Student: The target is a gamma-glutamylcyclotransferase family protein from Rhizobiaceae: MVEIVHVFAFGTLKKGFVLHQRGLAGAHYCGRAQTRKAYPMVIAGQWFAPMMFDEPGTGSIVSGELYELSGEMLSKLDRLESVGQPGHFRKRIELETASGNLADAFAYFKARRLAVPIYTGYLSTYDDDRFVPTERRS

The starting binder is a nanobody: EVQLVESGGRLVRTGGSLRLSCAASGSLSNIASMGWFRQAPGKEREVVALIQFGIGRTWHADFVKGRFTISRDNAKNTVYLQMNSLKPEDTAVYYCAAFDLLGYTTYWGQGTQVTVSS

Predicted starting complex, target first:
Amino acid sequence: MVEIVHVFAFGTLKKGFVLHQRGLAGAHYCGRAQTRKAYPMVIAGQWFAPMMFDEPGTGSIVSGELYELSGEMLSKLDRLESVGQPGHFRKRIELETASGNLADAFAYFKARRLAVPIYTGYLSTYDDDRFVPTERRS
Amino acid sequence: EVQLVESGGRLVRTGGSLRLSCAASGSLSNIASMGWFRQAPGKEREVVALIQFGIGRTWHADFVKGRFTISRDNAKNTVYLQMNSLKPEDTAVYYCAAFDLLGYTTYWGQGTQVTVSS
């Protein structure tokens, strides 16, 4: 039985960003999307990561990309996004696609307490190039 | 554990200069970066500058760019903040922070007061 799930890429997983190939190679690109509710998204932490907080109704409508992937691919993506470590989790959220359709997809969240320091106000689009991937942190 | 001790804060006139020091001690092998934060009365603590140990990259907040410089003395496990062209709005308690590589653990110093008089 093939499990099909959807993921909303708003940060480093987006096309052209550093974790895209590692996280989403082989996934089916479904187009651009944005969140239905506002969410706070910032650049934060010593590695300049995009972080979205599960605080709907605050921040901005967040833009990104929708992908379709298998349950096996989702498990690999969970490991890449450190799901299971304190303050790292995914949650289904509602989206609007570029064609105007409603969609439901996983997004990767961080707990606000991990965002030390915060470098920006609330963002609608991630377009920062300062993120330091794991292999360059030594 | 990691201990951070700031020093060098004092009263200085507008336009003056000051150098803050942060001495780090304890179990430092997992510390990947250090930085300076400040908190003025009635305001939230804000990041001023960061230094990443491995690649040596520095970052400075826009409101201090060109005036403040973070640096590190690896031999002494000490991080500095050189503060030039000081303004009254730079008056704050300045905190040193250290960040571990893996756990987002932040260690804080006790703070050192900087007061800039007109």

How does it sit?

Tutor: All structures and outcomes here are computed rather than measured, and numbering runs sequentially along each chain. The binder's Ser33, Gln52 and Asp100 hydrogen-bond to target Gln46, while its Ala32, Gln52 and Leu101 meet target Trp47. Its Phe99, Trp59 and several framework residues cover target Val116, Pro117 and Tyr119.

Student: Binder Leu101, in CDR3, rests against target Trp47 and Arg137. Is Leu101Arg harmful or helpful?

Tutor: Very harmful, the predictions suggest. No reliable pose emerges. A positive charge beside target Arg137 may be awkward, at least with the surrounding loops as they are.

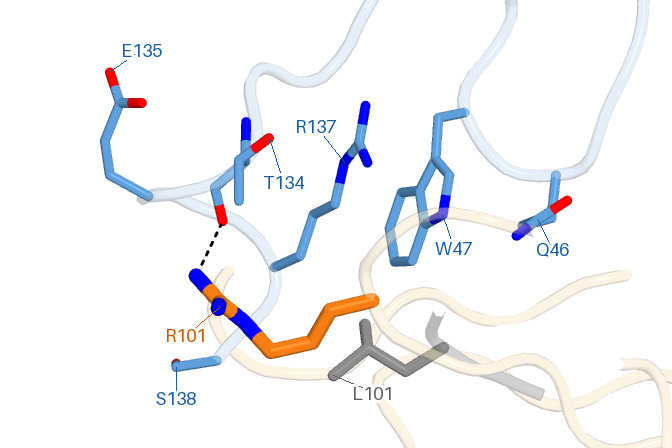
Leu101Arg near target Trp47 and Arg137, with the old side chain gray, the new one orange and target residues blue. The close-ups each come from a single predicted structure, whose polar contacts are dashed; the description keeps to bonds found in a majority of the models.

Student: In CDR2, Gly54 grazes target Ser138 and Ile55 grazes target Arg136; in CDR3, Asp100's backbone bonds to target Gln46. Tag Gly54His/Ile55Leu/Asp100Asn: better, worse or tie.

Tutor: Predicted far worse, with no dependable placement. Histidine might crowd the target, but the mutations cannot be judged separately.

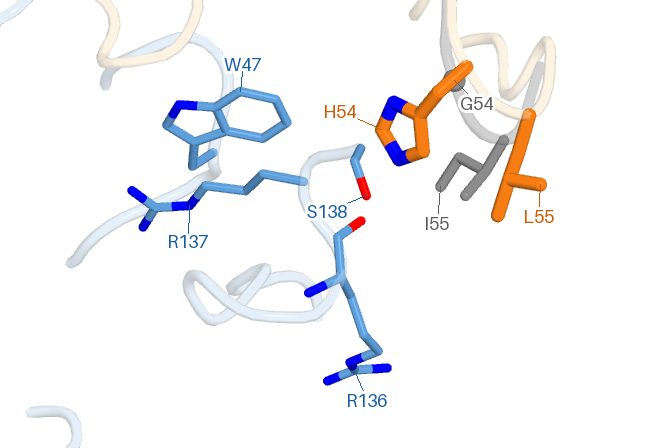
Gly54His and Ile55Leu on the template's pose, near target Arg136 and Ser138.

Student: Binder Ser33 bonds to target Gln46, Trp59 lies against target Phe48 and Tyr119, and Leu101 meets target Trp47 and Arg137. True or false: Ser33Asn/Trp59Met/Leu101Ile would boost affinity.

Tutor: False; predicted affinity falls sharply, and the pose is uncertain. Losing tryptophan's broad ring against two aromatic residues could contribute.

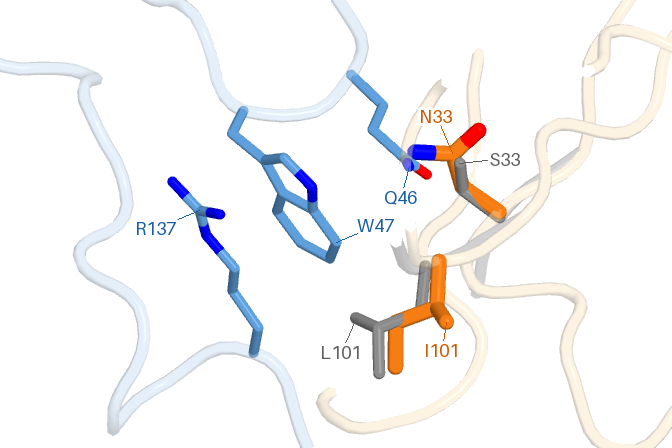
Leu101Ile and Ser33Asn on the template's pose, near target Gln46, Trp47 and Arg137.

Student: CDR3's Phe99 presses on target Gln46, Val116 and Pro117. Explain what Phe99Asn does to binding.

Tutor: It severely impairs modelled binding, leaving no convincing pose. A small polar amide probably cannot replace a ring covering nonpolar valine and proline.

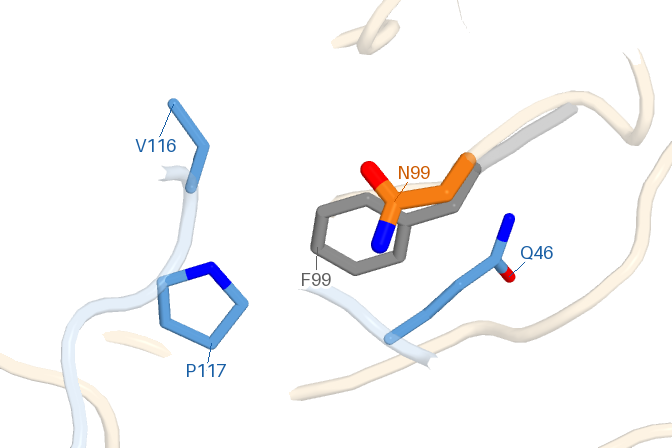
Phe99Asn on the template's pose, near target Gln46, Val116 and Pro117.

Student: Binder Ser33 and Gln52 bond to target Gln46, Gln52 also touches target Trp47, and Tyr104 meets target His88. Is Ser33Gly/Gln52Arg/Tyr104Lys harmful or helpful?

Tutor: Apparently very harmful: the prediction cannot place the binder confidently. Disrupted bonding to target Gln46 is plausible, though this trial isolates nothing.

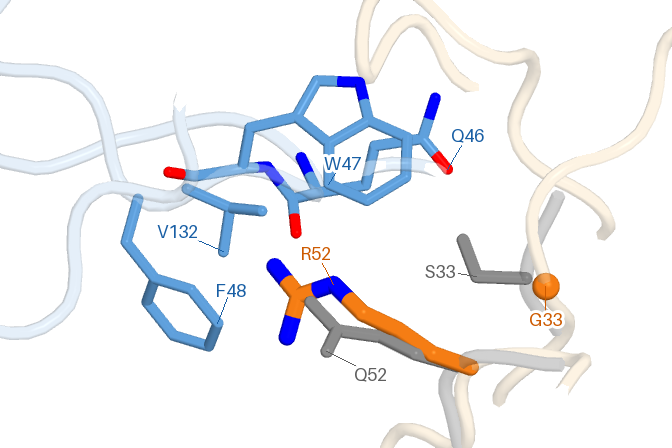
Gln52Arg and Ser33Gly on the template's pose, near target Gln46, Trp47 and Phe48.

Student: Binder Gly54 skims target Ser138, Asp100 bonds to target Gln46, and Leu101 contacts target Trp47 and Arg137. Is Gly54Ser/Asp100Glu/Leu101Arg better, worse or a tie?

Tutor: Better, as predicted, and it becomes the template. Ser54 touches target Ser138 and hydrogen-bonds to its backbone, Glu100 keeps the backbone bond, and Arg101 lies against target Arg137 and Ser138. Leu101Arg alone fares badly, so context matters: perhaps serine adds an anchor, or glutamate better offsets the charge.

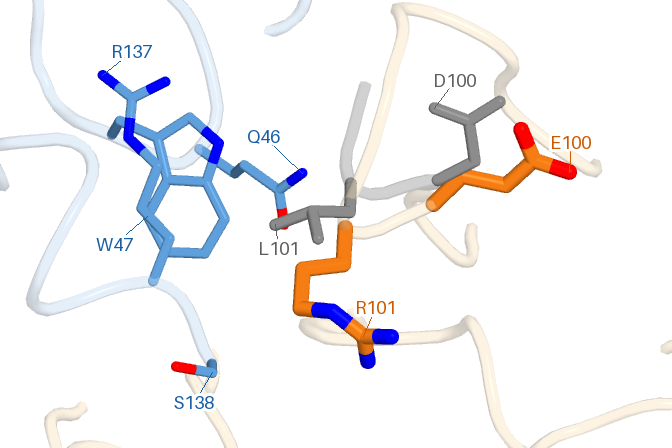
Leu101Arg and Asp100Glu near target Gln46, Trp47, Arg137 and Ser138.

Student: Binder Ile55 now brushes target Val132 and Arg136. True or false: Ile55Phe would raise affinity.

Tutor: False; expected affinity drops steeply. Phenylalanine only grazes target Arg136. Elsewhere, binder Gln52 gains contact with target Trp47, and Tyr104 trades target Leu114 for Gln85. These shifts don't explain so large a loss.

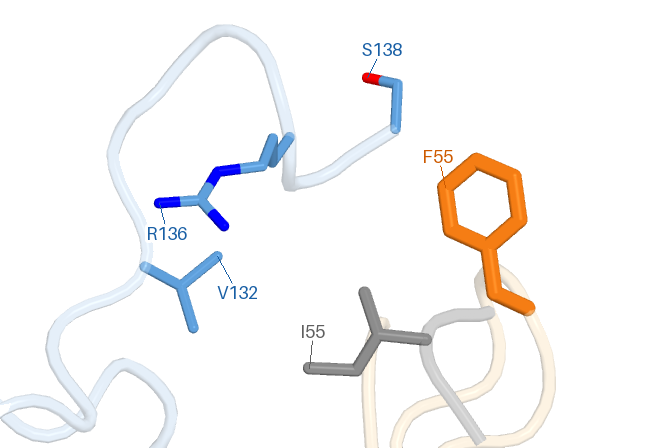
Ile55Phe near target Val132, Arg136 and Ser138.

Student: CDR2's Gly56 has no lasting target contact. What does Gly56Asn do to binding?

Tutor: It enhances predicted binding and joins the template. Asparagine makes no lasting contact either, but binder Leu50, Gln52 and Ser54 gain contacts with target Gln46, Phe48 and Arg137, respectively. Replacing flexible glycine may steady the loop.

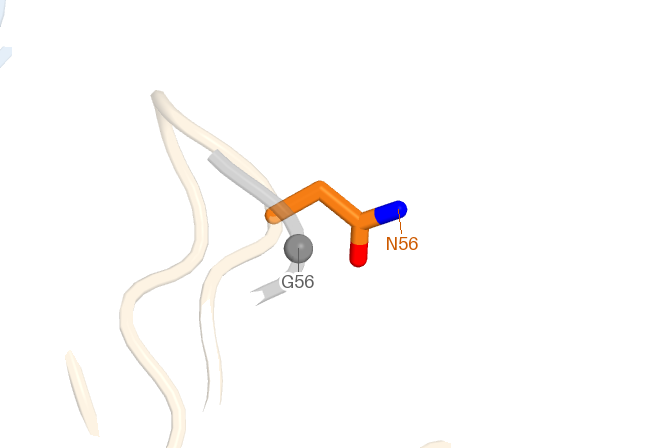
Gly56Asn, with no target residue close enough to draw.

Student: CDR1's Ser33 touches and hydrogen-bonds to target Gln46. Does Ser33Leu harm or help?

Tutor: It is predicted to harm greatly, and no trustworthy pose remains. Leucine is bulkier and has no hydroxyl, so this spot probably needs a small hydrogen-bonding group.

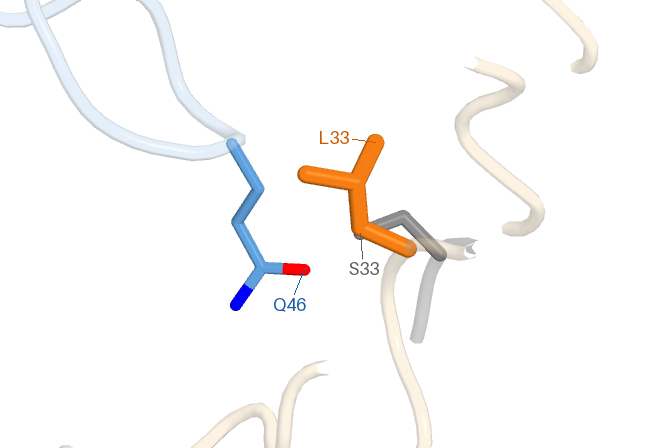
Ser33Leu on the template's pose, beside target Gln46.

Student: Binder Gln52 contacts target Gln46 and Phe48; Arg101 contacts target Gln46, Trp47 and Arg137; Tyr104 contacts target Pro86, His88 and Leu114. Tag Gln52Ser/Arg101Thr/Tyr104Gln: better, worse or tie.

Tutor: Far worse in the prediction, without a settled pose. All three side chains shrink and may lose their reach, but none can be singled out.

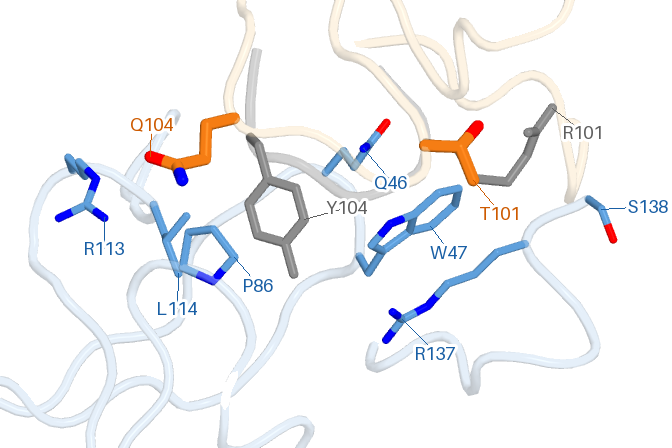
Arg101Thr and Tyr104Gln on the template's pose, near target Trp47, Pro86, Leu114 and Arg137.

Student: CDR2's Arg57 leans on target Arg130 and hydrogen-bonds to its backbone. True or false: Arg57Asp would boost affinity.

Tutor: False; computed affinity plunges, with no clear placement. An acid near arginine sounds attractive, but the bond is to the backbone, probably a carbonyl oxygen, to which aspartate's carboxylate cannot donate.

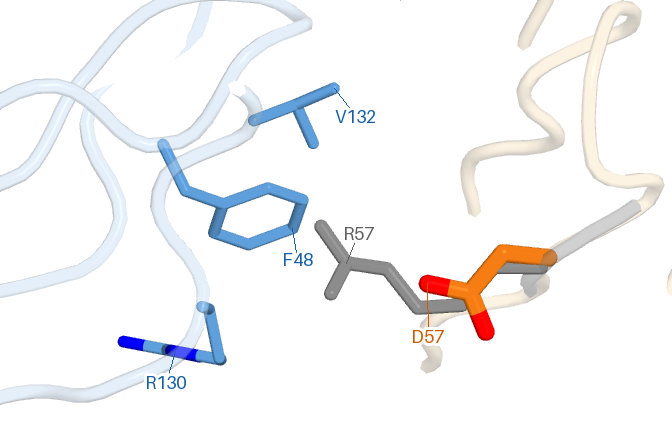
Arg57Asp on the template's pose, near target Phe48, Arg130 and Val132.

Student: Explain what Arg57Glu does, replacing that same partner of target Arg130.

Tutor: It greatly impairs predicted binding. The binder sits differently, and Glu57 holds no steady contact. A longer acid presumably still lacks the needed donor.

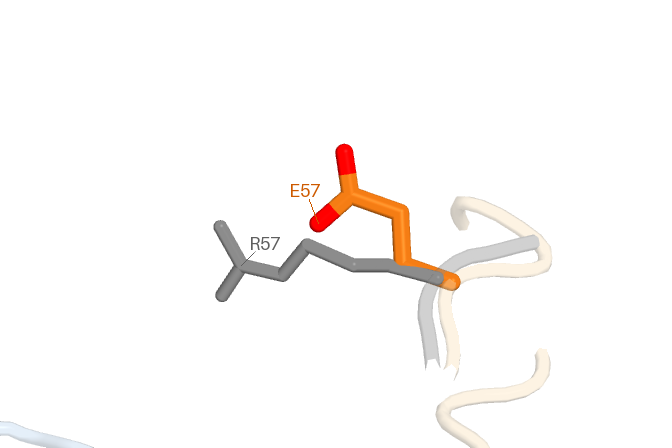
Arg57Glu, with the template laid onto the variant's pose and no target residue close enough to draw.

Student: Binder Ser54 now bonds to target Arg136's backbone and touches target Arg137 and Ser138. Asn56 has no steady partner, while Arg101 touches target Arg137 and bonds through its backbone to target Gln46 and Trp47. Is Ser54Gly/Asn56Gly/Arg101Leu harmful or helpful?

Tutor: Harmful, by the prediction. Leu101 keeps both backbone bonds and rests on target Trp47, but Gly54 merely skims target Ser138. Other CDR2 contacts with target Phe48 and Val132 disappear, although binder Val47 gains target Tyr119. Two glycines may loosen the loop, but their effect is not isolated.

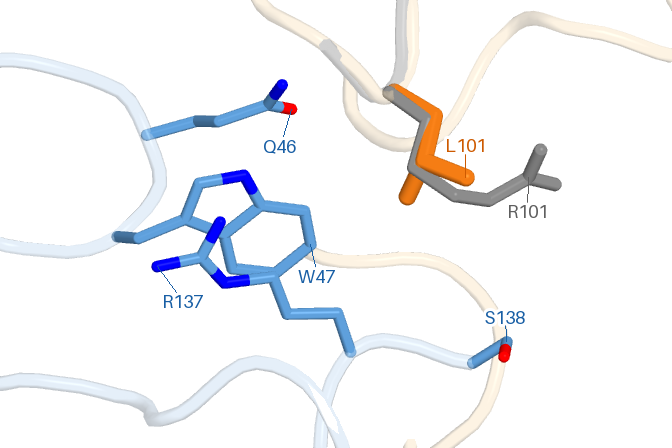
Arg101Leu near target Gln46, Trp47, Arg137 and Ser138.

Student: Binder Arg57 still bonds to target Arg130. Would you tag Arg57Tyr better, worse or tie?

Tutor: Far worse, as modelled. Tyrosine lies against target Phe48 instead, while binder Gln52 loses that residue and Ser54 loses target Arg137. Like the acids, tyrosine seems unable to match arginine's reach and bonding geometry.

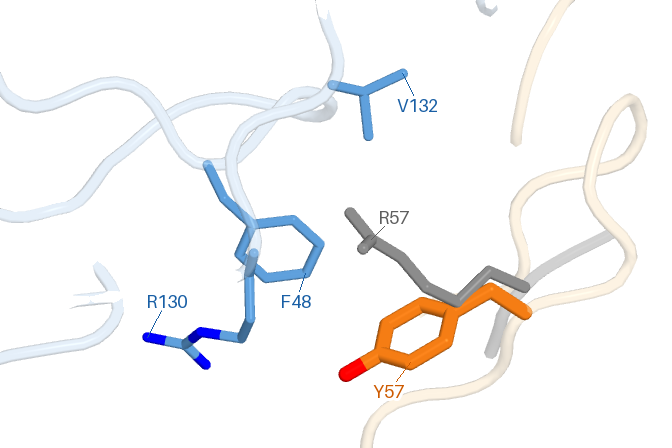
Arg57Tyr near target Phe48, Arg130 and Val132.

Student: Binder Gln52 and Ser54 bond to the backbones of target Gln46 and Arg136, and Trp59 covers target Phe48 and Tyr119. True or false: Gln52Val/Ser54Asp/Trp59Leu would improve affinity.

Tutor: False; predicted affinity is much lower, and the pose is unresolved. Losing two hydrogen-bond donors and an aromatic surface together may be too costly.

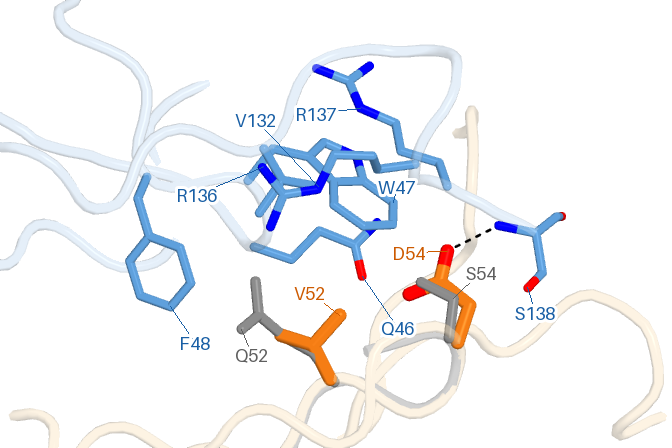
Ser54Asp and Gln52Val near target Gln46, Phe48, Arg136 and Ser138.

Student: CDR3's Tyr104 spans target Pro86, His88 and Leu114. Explain Tyr104Asp's effect on binding.

Tutor: It impairs modelled binding. Aspartate retains only target Leu114. Binder Arg101 loses both backbone bonds, and Leu50 loses target Gln46, suggesting that the ring also helps position its neighbours.

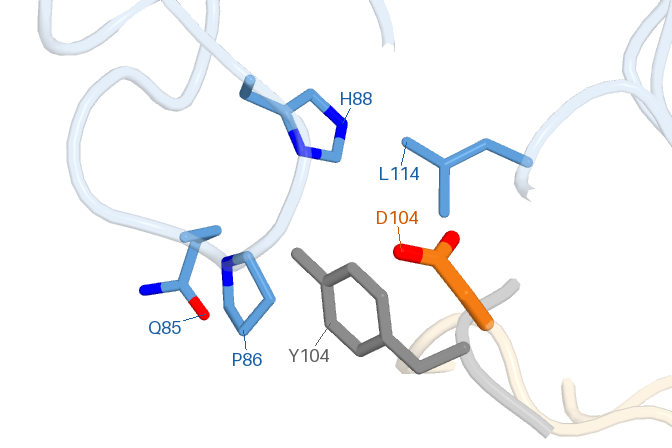
Tyr104Asp near target Gln85, Pro86, His88 and Leu114.

Student: Which design is best overall?

Tutor: The one carrying Gly54Ser/Gly56Asn/Asp100Glu/Leu101Arg. It is predicted to bind far better than the start, with moderate confidence in its interface. Its sequence is: EVQLVESGGRLVRTGGSLRLSCAASGSLSNIASMGWFRQAPGKEREVVALIQFSINRTWHADFVKGRFTISRDNAKNTVYLQMNSLKPEDTAVYYCAAFERLGYTTYWGQGTQVTVSS

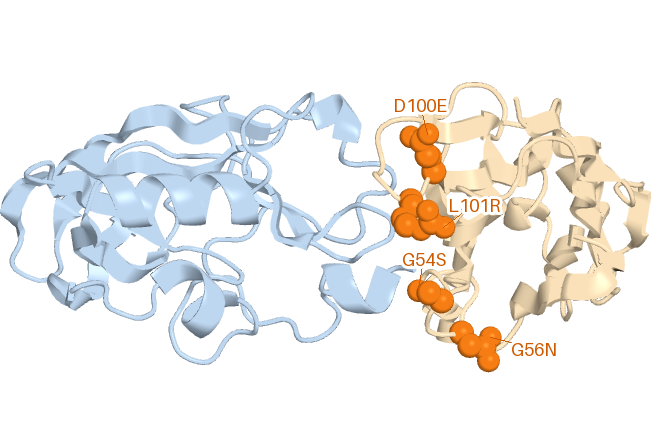
The final complex, target pale blue and binder pale orange, with the mutated side chains as orange spheres.

Student: What does this target want from a binder?

Tutor: The predictions favor hydrogen bonds around target Gln46, from the binder's small Ser33, its Gln52 and the backbone at positions 100 and 101. They favor aromatic cover: Phe99 over target Val116 and Pro117, Tyr104 over target Pro86, His88 and Leu114, and probably Trp59, never changed alone, over target Phe48 and Tyr119.

In CDR2, they favor a long donor, Arg57, reaching target Arg130's backbone, and asparagine over glycine at 56, even without direct contact. Binder Ser54, Glu100 and Arg101 are supported as a set.

They disfavor bulk at binder position 33, phenylalanine at 55, acids or tyrosine at 57, small polar replacements for the rings at 99 and 104, and Arg101 introduced alone.